# Shaping a minibinder against a LytTR family regulator

A phenylalanine on a β-strand sits in the middle of this binding site, with hydrophobic neighbors beside it and charged residues around the rim. The target is a LytTR family transcriptional regulator from Bacteroidota, possibly a single domain of it, and the binder has 92 residues. All structures and outcomes here reflect how a computer model sees the interface; none is a laboratory measurement.

Target sequence: MEESPNNTLKPIVLKTSVGFIFYDYIEVIMCCADGNNTIVFTTLKESSVKILHRISYIEKKYQNEKFLRCHKSYMINLVYLEKLLVKTHQAQLKGGYTVPLSNDCWRKLRNLTETSI

Starting binder: MDEEREEILDEFADRLEDALSELQERTGARFFIEIVPGPDHEIDVTVYIRDEDDDGGRYEVRLTLRLRRDNIEAVVRRIIDAAEELVRERRR

Computed backbone of the complex, before any changes:
């Protein structure tokens, strides 16, 4: 029984049109697919950055228990999850973001939030 | 920017990612790094320590280095050495 130690100390390296930025996982709020690219929303002064990779590439490279591929077009950082919208099966994140959830992710997240209340 | 340079930059970024992960594990510090390619094989590098206390953003270093396929490891080491020196300066 072993757990990967690399998910909180590993930098997230994102290739942009101007270069590379090395983020801490806590600085990424969510990702949204944009064709063959990905828009990453961050807590830094530049609140969103376009990355020259598909969202599936980012998901595979940064398999982190805090990151959830919650929809074919969205990946979220669970640290920023604020609430679940029952009528629409959406997640609302800190910073005002609302993203759709697949059925599997809706059930997973309901279980996590329901046990806390 | 040509394809060969992009390949060099991609390999460099991968090598730096691994080296930075090791440094962060060893020191407990967390870093911001930005790499911006320039002319003549140059890269502009910004490194600072992420501060958990207050403003914290004044422990930084900026470098301009030449990056070629045959010196990727040396450039990575130079950046890591600069980052490690920031850790020592912060602890003073």
């Amino acid at each position: 029984m072993e757990e990967s130690p690399n998910n909180t100390l590993k930098p997230i390296v994102l290739k942009t049109s101007v270069g590379f930025i090395f983020y801490d996982y806590i600085e990424v709020i969510m990702c949204c697919a944009d064709g063959n690219n990905t828009i990453v929303f961050t807590t830094l002064k530049e609140s969103s950055v376009k990355i020259l990779h598909r969202i599936s590439y980012i998901e595979k490279k940064y398999q982190n228990e805090k990151f959830l591929r919650c929809h074919k077009s969205y990946m979220i950082n669970l640290v920023y999850l604020e609430k679940l919208l029952v009528k629409t099966h959406q997640a609302q994140l800190k910073g005002g973001y609302t993203v759709p959830l697949s059925n599997d992710c809706w059930r997973k997240l309901r279980n996590l939030t329901e046990t806390s209340i | 920017m040509d394809e060969e340079r992009e390949e060099i930059l991609d390999e460099f970024a991968d090598r730096l990612e691994d080296a930075l992960s090791e440094l962060q594990e060893r020191t407990g510090a967390r870093f911001f790094i930005e790499i911006v390619p320039g002319p003549d094989h140059e890269i502009d590098v910004t490194v600072y320590i992420r501060d958990e206390d207050d403003d914290g953003g004044r422990y930084e270093v900026r470098l301009t280095l030449r990056l070629r396929r045959d010196n990727i490891e040396a450039v990575v080491r130079r950046i890591i050495d600069a980052a490690e020196e920031l850790v020592r300066e912060r602890r003073r």

That phenylalanine is the target's F22. The binder's first strand pairs with it and with target F20 through the backbones of I33 and I35, while the binder's first helix covers both rings with L9, A13, L16 and L20. Each design is compared with the parent sequence, the best one found up to that point.

## 1. Q24->R

Mutating Q24->R in the binder's first helix leaves predicted binding essentially unchanged. Glutamine hydrogen-bonds to the backbone of target L9, whereas arginine rests against L9 and forms a salt bridge with target D24. Even with extra packing elsewhere, the exchange appears to be an even one, and Q24 stays.

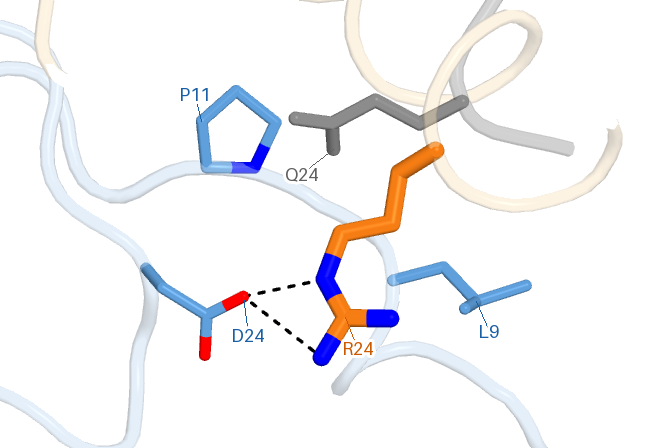
Q24->R near target L9, P11 and D24, with the old side chain in gray, the new one in orange and target residues in blue. Throughout, dashed lines are the polar contacts of just the one model drawn; the text follows the consensus of the predictions, so the two can differ.

## 2. V36->T

With V36->T in the binder's first strand, the modelled interaction gets weaker. Valine only grazes target V18, and with threonine the model cannot place the binder reliably. The two have similar shapes, so the hydroxyl may be unwelcome here, though such a faint contact explains little. The parent keeps V36.

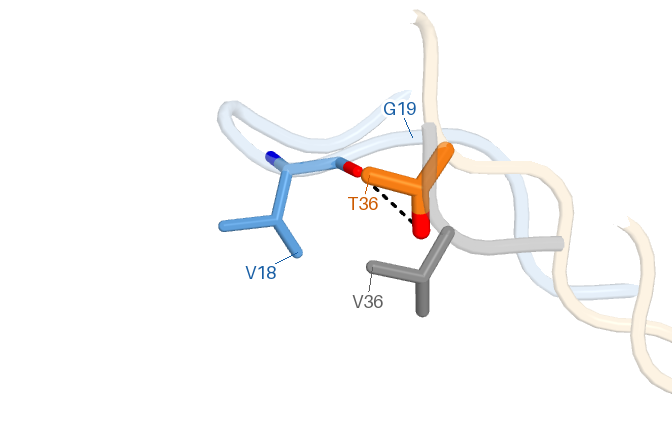
V36->T beside target V18 and G19.

## 3. L16->V, R30->T and F32->L

The binder mutations L16->V, R30->T and F32->L together have a negative predicted effect. In the parent, helical L16 touches target F22, loop residue R30 pairs with target D24, and strand residue F32 lies against target I21. The variant shortens all three side chains, removes a charge and has no dependable binding arrangement. No single mutation can be blamed, and none is kept.

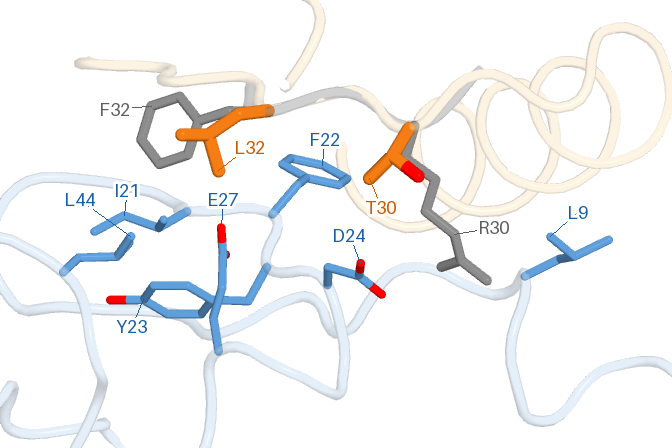
F32->L and R30->T, overlaid on the parent's pose, near target L9, I21, F22, D24 and E27.

## 4. S21->E

Predicted binding is improved by S21->E in the binder's first helix. Serine contacts target K10, while the longer glutamate reaches both K10 and L9. A negative charge near lysine may also help, although no salt bridge is seen. E21 enters the parent sequence.

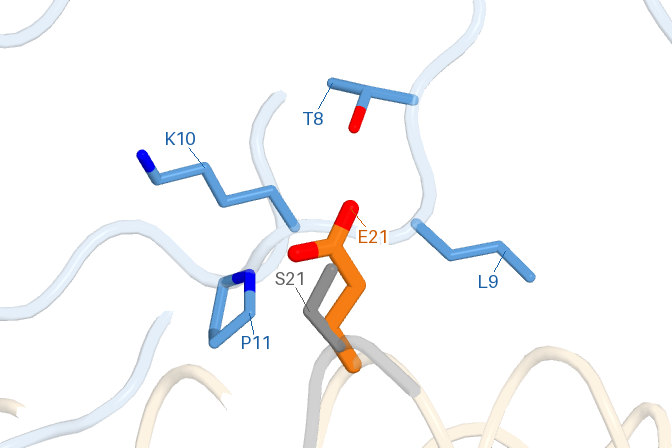
S21->E alongside target T8, L9, K10 and P11.

## 5. V61->A

V61->A, in the binder's third strand, makes the design less likely to bind, by the model. Valine has no consistent contact with the target, yet with alanine the complex becomes uncertain. The contacts do not explain this; perhaps valine supports the binder's own sheet. V61 is retained.

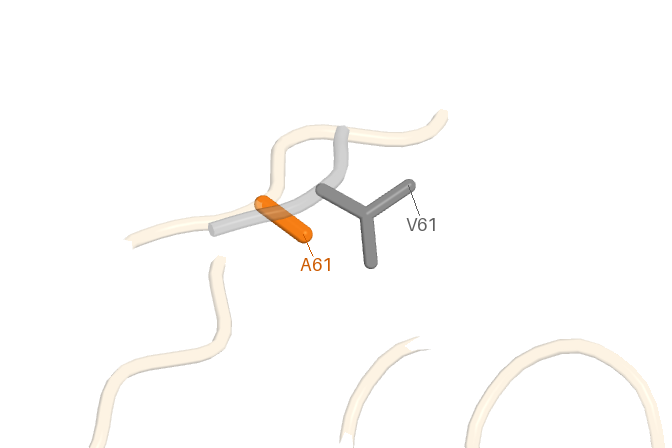
V61->A, with no target residue close enough to draw.

## 6. E17->D

After E17->D in the binder's first helix, the modelled interface deteriorates sharply. Glutamate forms salt bridges with target K10 and K61 and packs against P11 and V13. Aspartate has the same charge but one methylene fewer, and yields no trustworthy pose. Reach probably matters here, as may aspartate's poorer fit in helices. E17 stays.

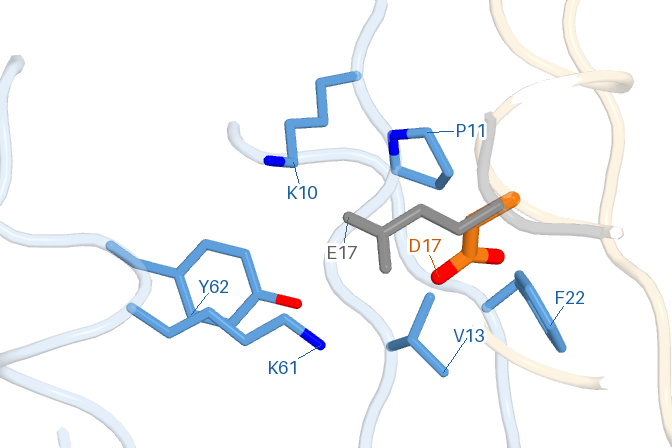
E17->D, overlaid on the parent's pose, among target K10, P11, V13 and K61.

## 7. L16->R

The predicted effect of L16->R in the same helix is strongly negative. Leucine gives target F22 a compact, nonpolar partner, and with arginine the model finds no convincing complex. Burying a long, charged side chain at this hydrophobic contact is probably costly. The mutation is discarded.

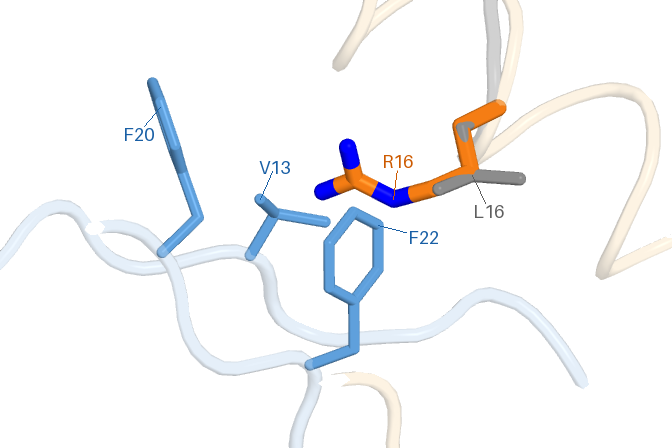
L16->R, overlaid on the parent's pose, facing target V13, F20 and F22.

## 8. E25->L

E25->L, farther along the binder's helix, has a neutral predicted effect. Both side chains lie against target L9, and a salt bridge between binder E6 and target K15 disappears elsewhere. A more hydrophobic partner for L9 brings no net gain, so the parent is unaltered.

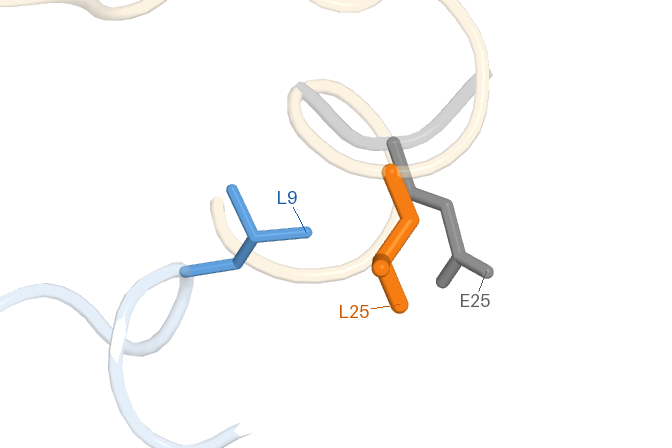
E25->L next to target L9.

## 9. E21->R

Reversing the charge with binder E21->R reduces predicted binding. Glutamate sits against target L9 and K10, whereas arginine leaves the binder's placement in doubt. Repulsion from K10 is a plausible cause, and E21 remains.

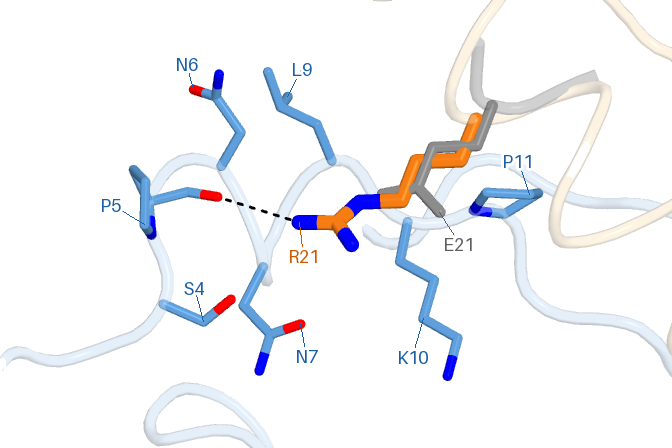
E21->R near the target loop containing N7, L9, K10 and P11.

## 10. E21->D

With binder E21->D, the modelled interaction gets much weaker. Aspartate preserves the charge, but glutamate's packing on target L9 and K10 gives way to an unresolved pose. Length alone cannot be the reason, since the smaller serine is tolerated. A carboxylate held close to the backbone may suit this helical position poorly. The parent keeps E21.

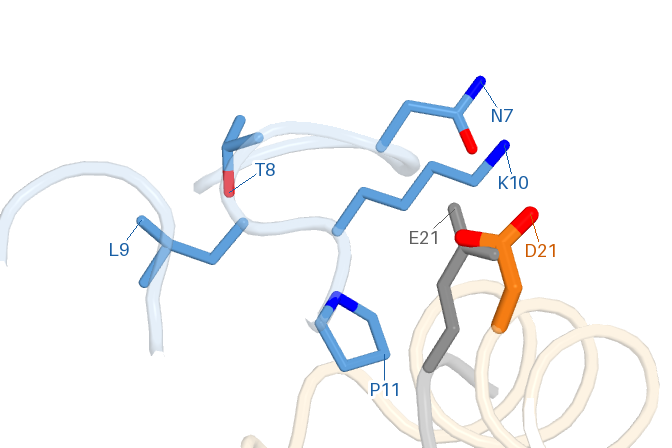
E21->D near target T8, L9, K10 and P11.

## 11. L16->N

Binder L16->N is far less likely to bind, by the model. Asparagine is close to leucine in size but offers target F22 a polar amide, and no reliable arrangement emerges. Together with the arginine result, this suggests that the position needs a nonpolar side chain. L16 is kept.

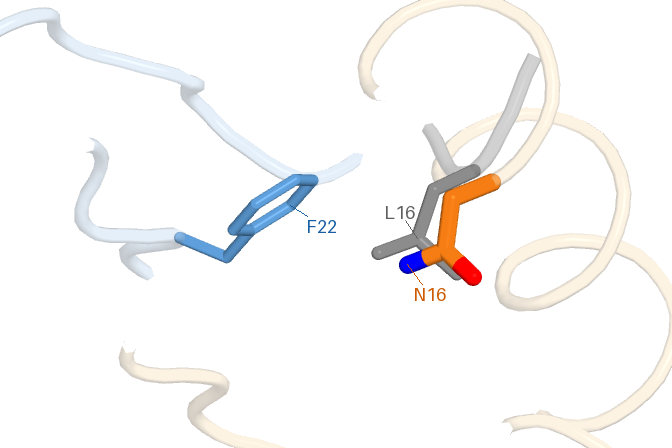
L16->N, overlaid on the parent's pose, beside target F22.

## 12. E17->K

The modelled interface improves with E17->K in the binder's helix. The salt bridges to target K10 and K61 are lost, but lysine keeps the packing on P11 and V13 and adds I12, F22 and Y62. Nearby, binder E21 shifts from target L9 to P11, and binder E25 also leaves L9.

Since glutamate and lysine both fare better than aspartate, a long side chain seems to matter more than the sign of its charge. K17 joins the parent sequence.

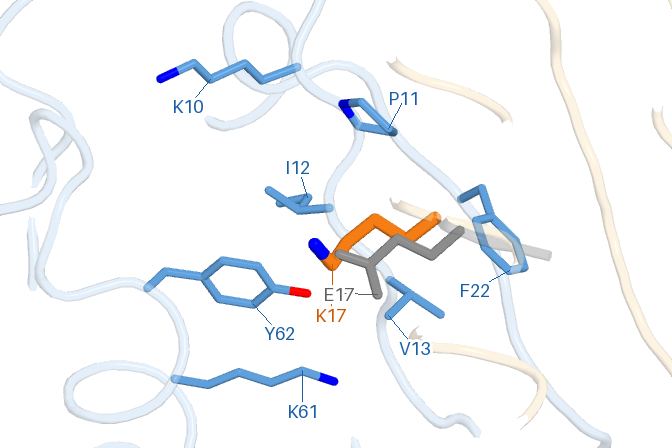
E17->K among target K10, P11, I12, V13, F22, K61 and Y62.

## 13. F32->V

F32->V in the binder's first strand greatly reduces predicted binding. Phenylalanine packs against target I21, while valine only brushes I21, F22, Y23 and L44. Binder R50 gains a contact with target L44 but loses its hydrogen bond to the F22 backbone, and binder K17 leaves target Y62. Valine is probably too short to cover this surface, and it is not adopted.

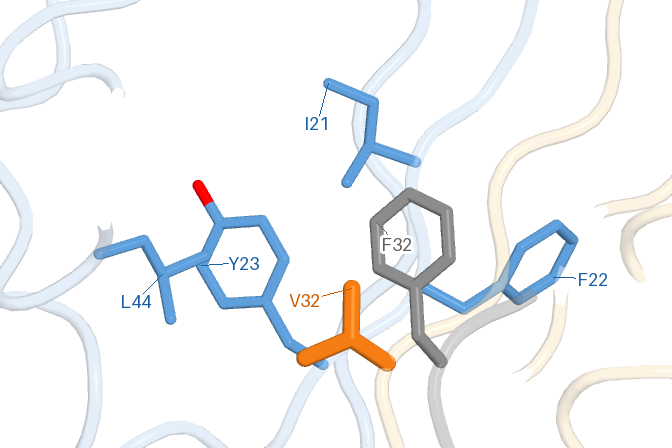
F32->V opposite target I21, F22, Y23 and L44.

## 14. F32->R

At the same position, F32->R has a positive predicted effect. Arginine keeps the contact with target I21, extends over Y23, E27 and L44, and forms a salt bridge with E27. Its long stem apparently supplies the coverage valine lacks, while its tip finds an opposite charge.

Binder I35 also gains packing on target F22. Binder R50 loses its hydrogen bond here too, so that loss alone is unlikely to explain the valine result. R32 is carried forward.

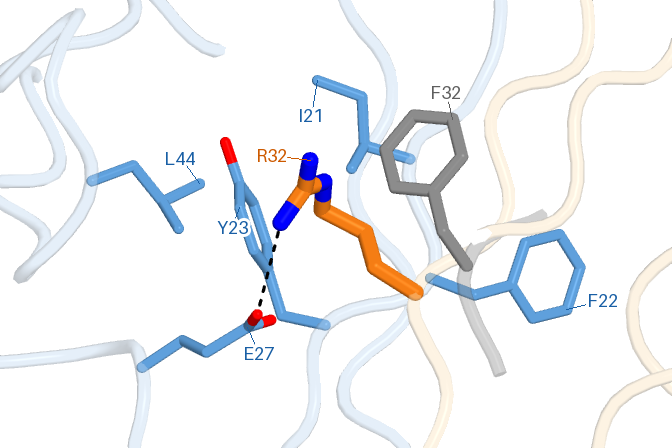
F32->R opposite target I21, F22, Y23, E27 and L44.

## 15. K17->E, P37->A and R50->V

Combining K17->E, P37->A and R50->V in the binder makes the modelled interaction stronger. In the helix, glutamate keeps the contact with target V13, gives up P11 and Y62, and restores the salt bridge with K61. In the loop, V50 touches target D24 as well as E27, which R50 already contacts.

In the strand, P37 barely reaches target V18 and G19, whereas A37 makes a backbone hydrogen bond with V18. Unlike proline, alanine has a backbone NH, which may help extend the strand pairing. Binder V36 now packs on target V18, while binder R32 leaves target I21.

None of these mutations is tested alone, so the gain belongs to the set and does not show that E17 beats K17. All three enter the parent sequence.

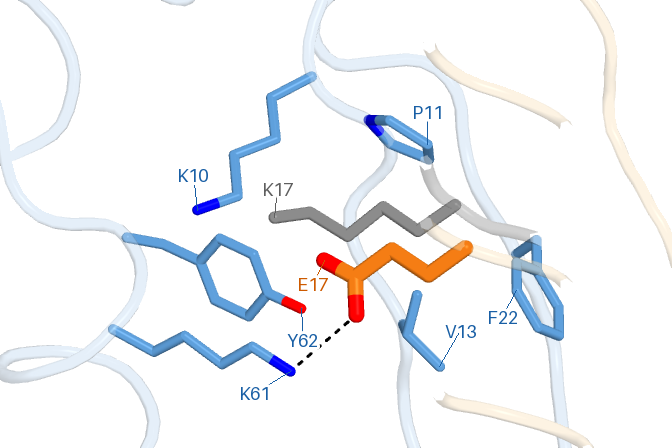
K17->E among target K10, P11, V13, F22, K61 and Y62.

## 16. I35->L

Predicted binding is about the same after I35->L in the binder's first strand. Leucine preserves the backbone hydrogen bond and packing with target F20, but loses isoleucine's contact with F22. That contact seems dispensable when the rest holds. I35 stays.

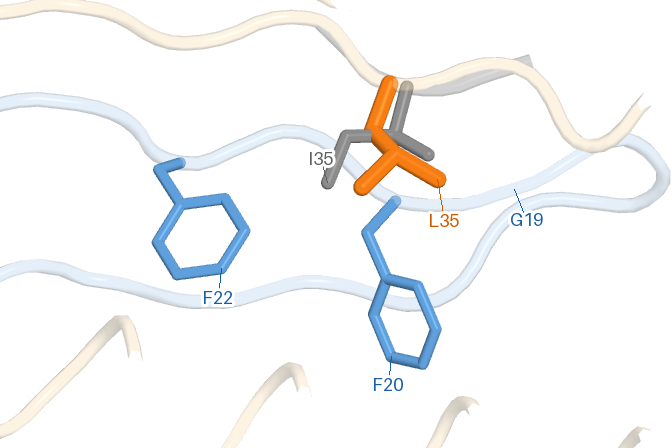
I35->L beside target G19, F20 and F22.

## 17. E21->Q

Binder E21->Q leaves the modelled interface about as good as before. Glutamine keeps the contact with target K10 and adds P11, while binder R30 gains a hydrogen bond to the backbone of target T8. A negative charge therefore appears optional in a side chain of this shape. The parent retains E21.

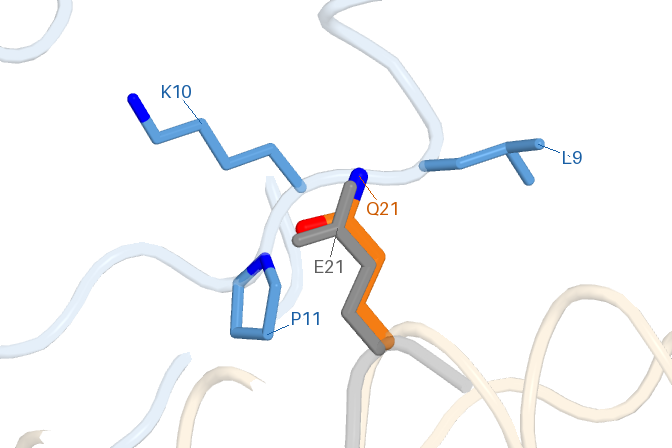
E21->Q alongside target L9, K10 and P11.

## 18. I33->G

With I33->G in the binder's first strand, predicted binding is reduced. The backbone hydrogen bond to target F22 survives, but the side-chain packing is gone. Binder L16 and I35 also lose touch with F22, while binder F12 and L16 pick up target F20. Isoleucine likely holds together the cluster around F22, and glycine may loosen the strand as well. I33 is kept.

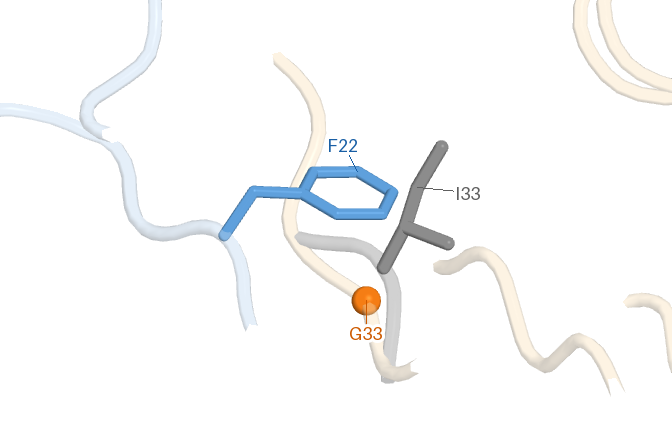
I33->G next to target F22.

## What this target wants from a binder

The best sequence comes from design 15. It has a confidently modelled interface and is predicted to bind far better than the start. Its net mutations are S21->E, F32->R, P37->A and R50->V, with position 17 back at glutamate.

Final binder: MDEEREEILDEFADRLEDALEELQERTGARFRIEIVAGPDHEIDVTVYIVDEDDDGGRYEVRLTLRLRRDNIEAVVRRIIDAAEELVRERRR

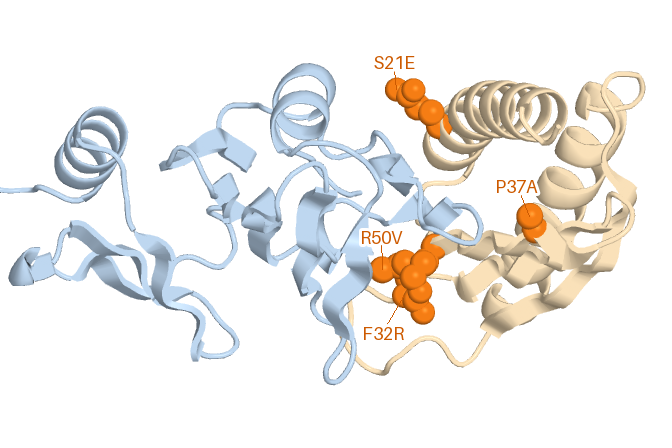
The final complex, with the target in pale blue, the binder in pale orange and side chains that differ from the start as orange spheres.

The predictions favor a binder strand that pairs with target F22, F20 and V18 through the backbones of positions 33, 35 and 37. Hydrophobic side chains cover this core: binder L16, L20 and I33 meet target F22, A13 meets F20, and V36 meets V18. Position 35 accepts isoleucine or leucine.

Around the rim, the model prefers reach. Binder position 17 takes glutamate or lysine near target V13, position 21 takes glutamate or glutamine beside target K10, and position 32 does best with arginine reaching target E27. Salt bridges from binder D10 to target K15 and from binder R30 to target D24 complete the edge, while the substitutions tried at binder positions 24 and 25 make little difference.

The predictions argue against polar or charged residues at binder position 16, aspartate at 17 or 21, arginine at 21, valine at 32 and glycine at 33. They also disfavor threonine at 36 and alanine at 61, so even positions with little or no target contact deserve care.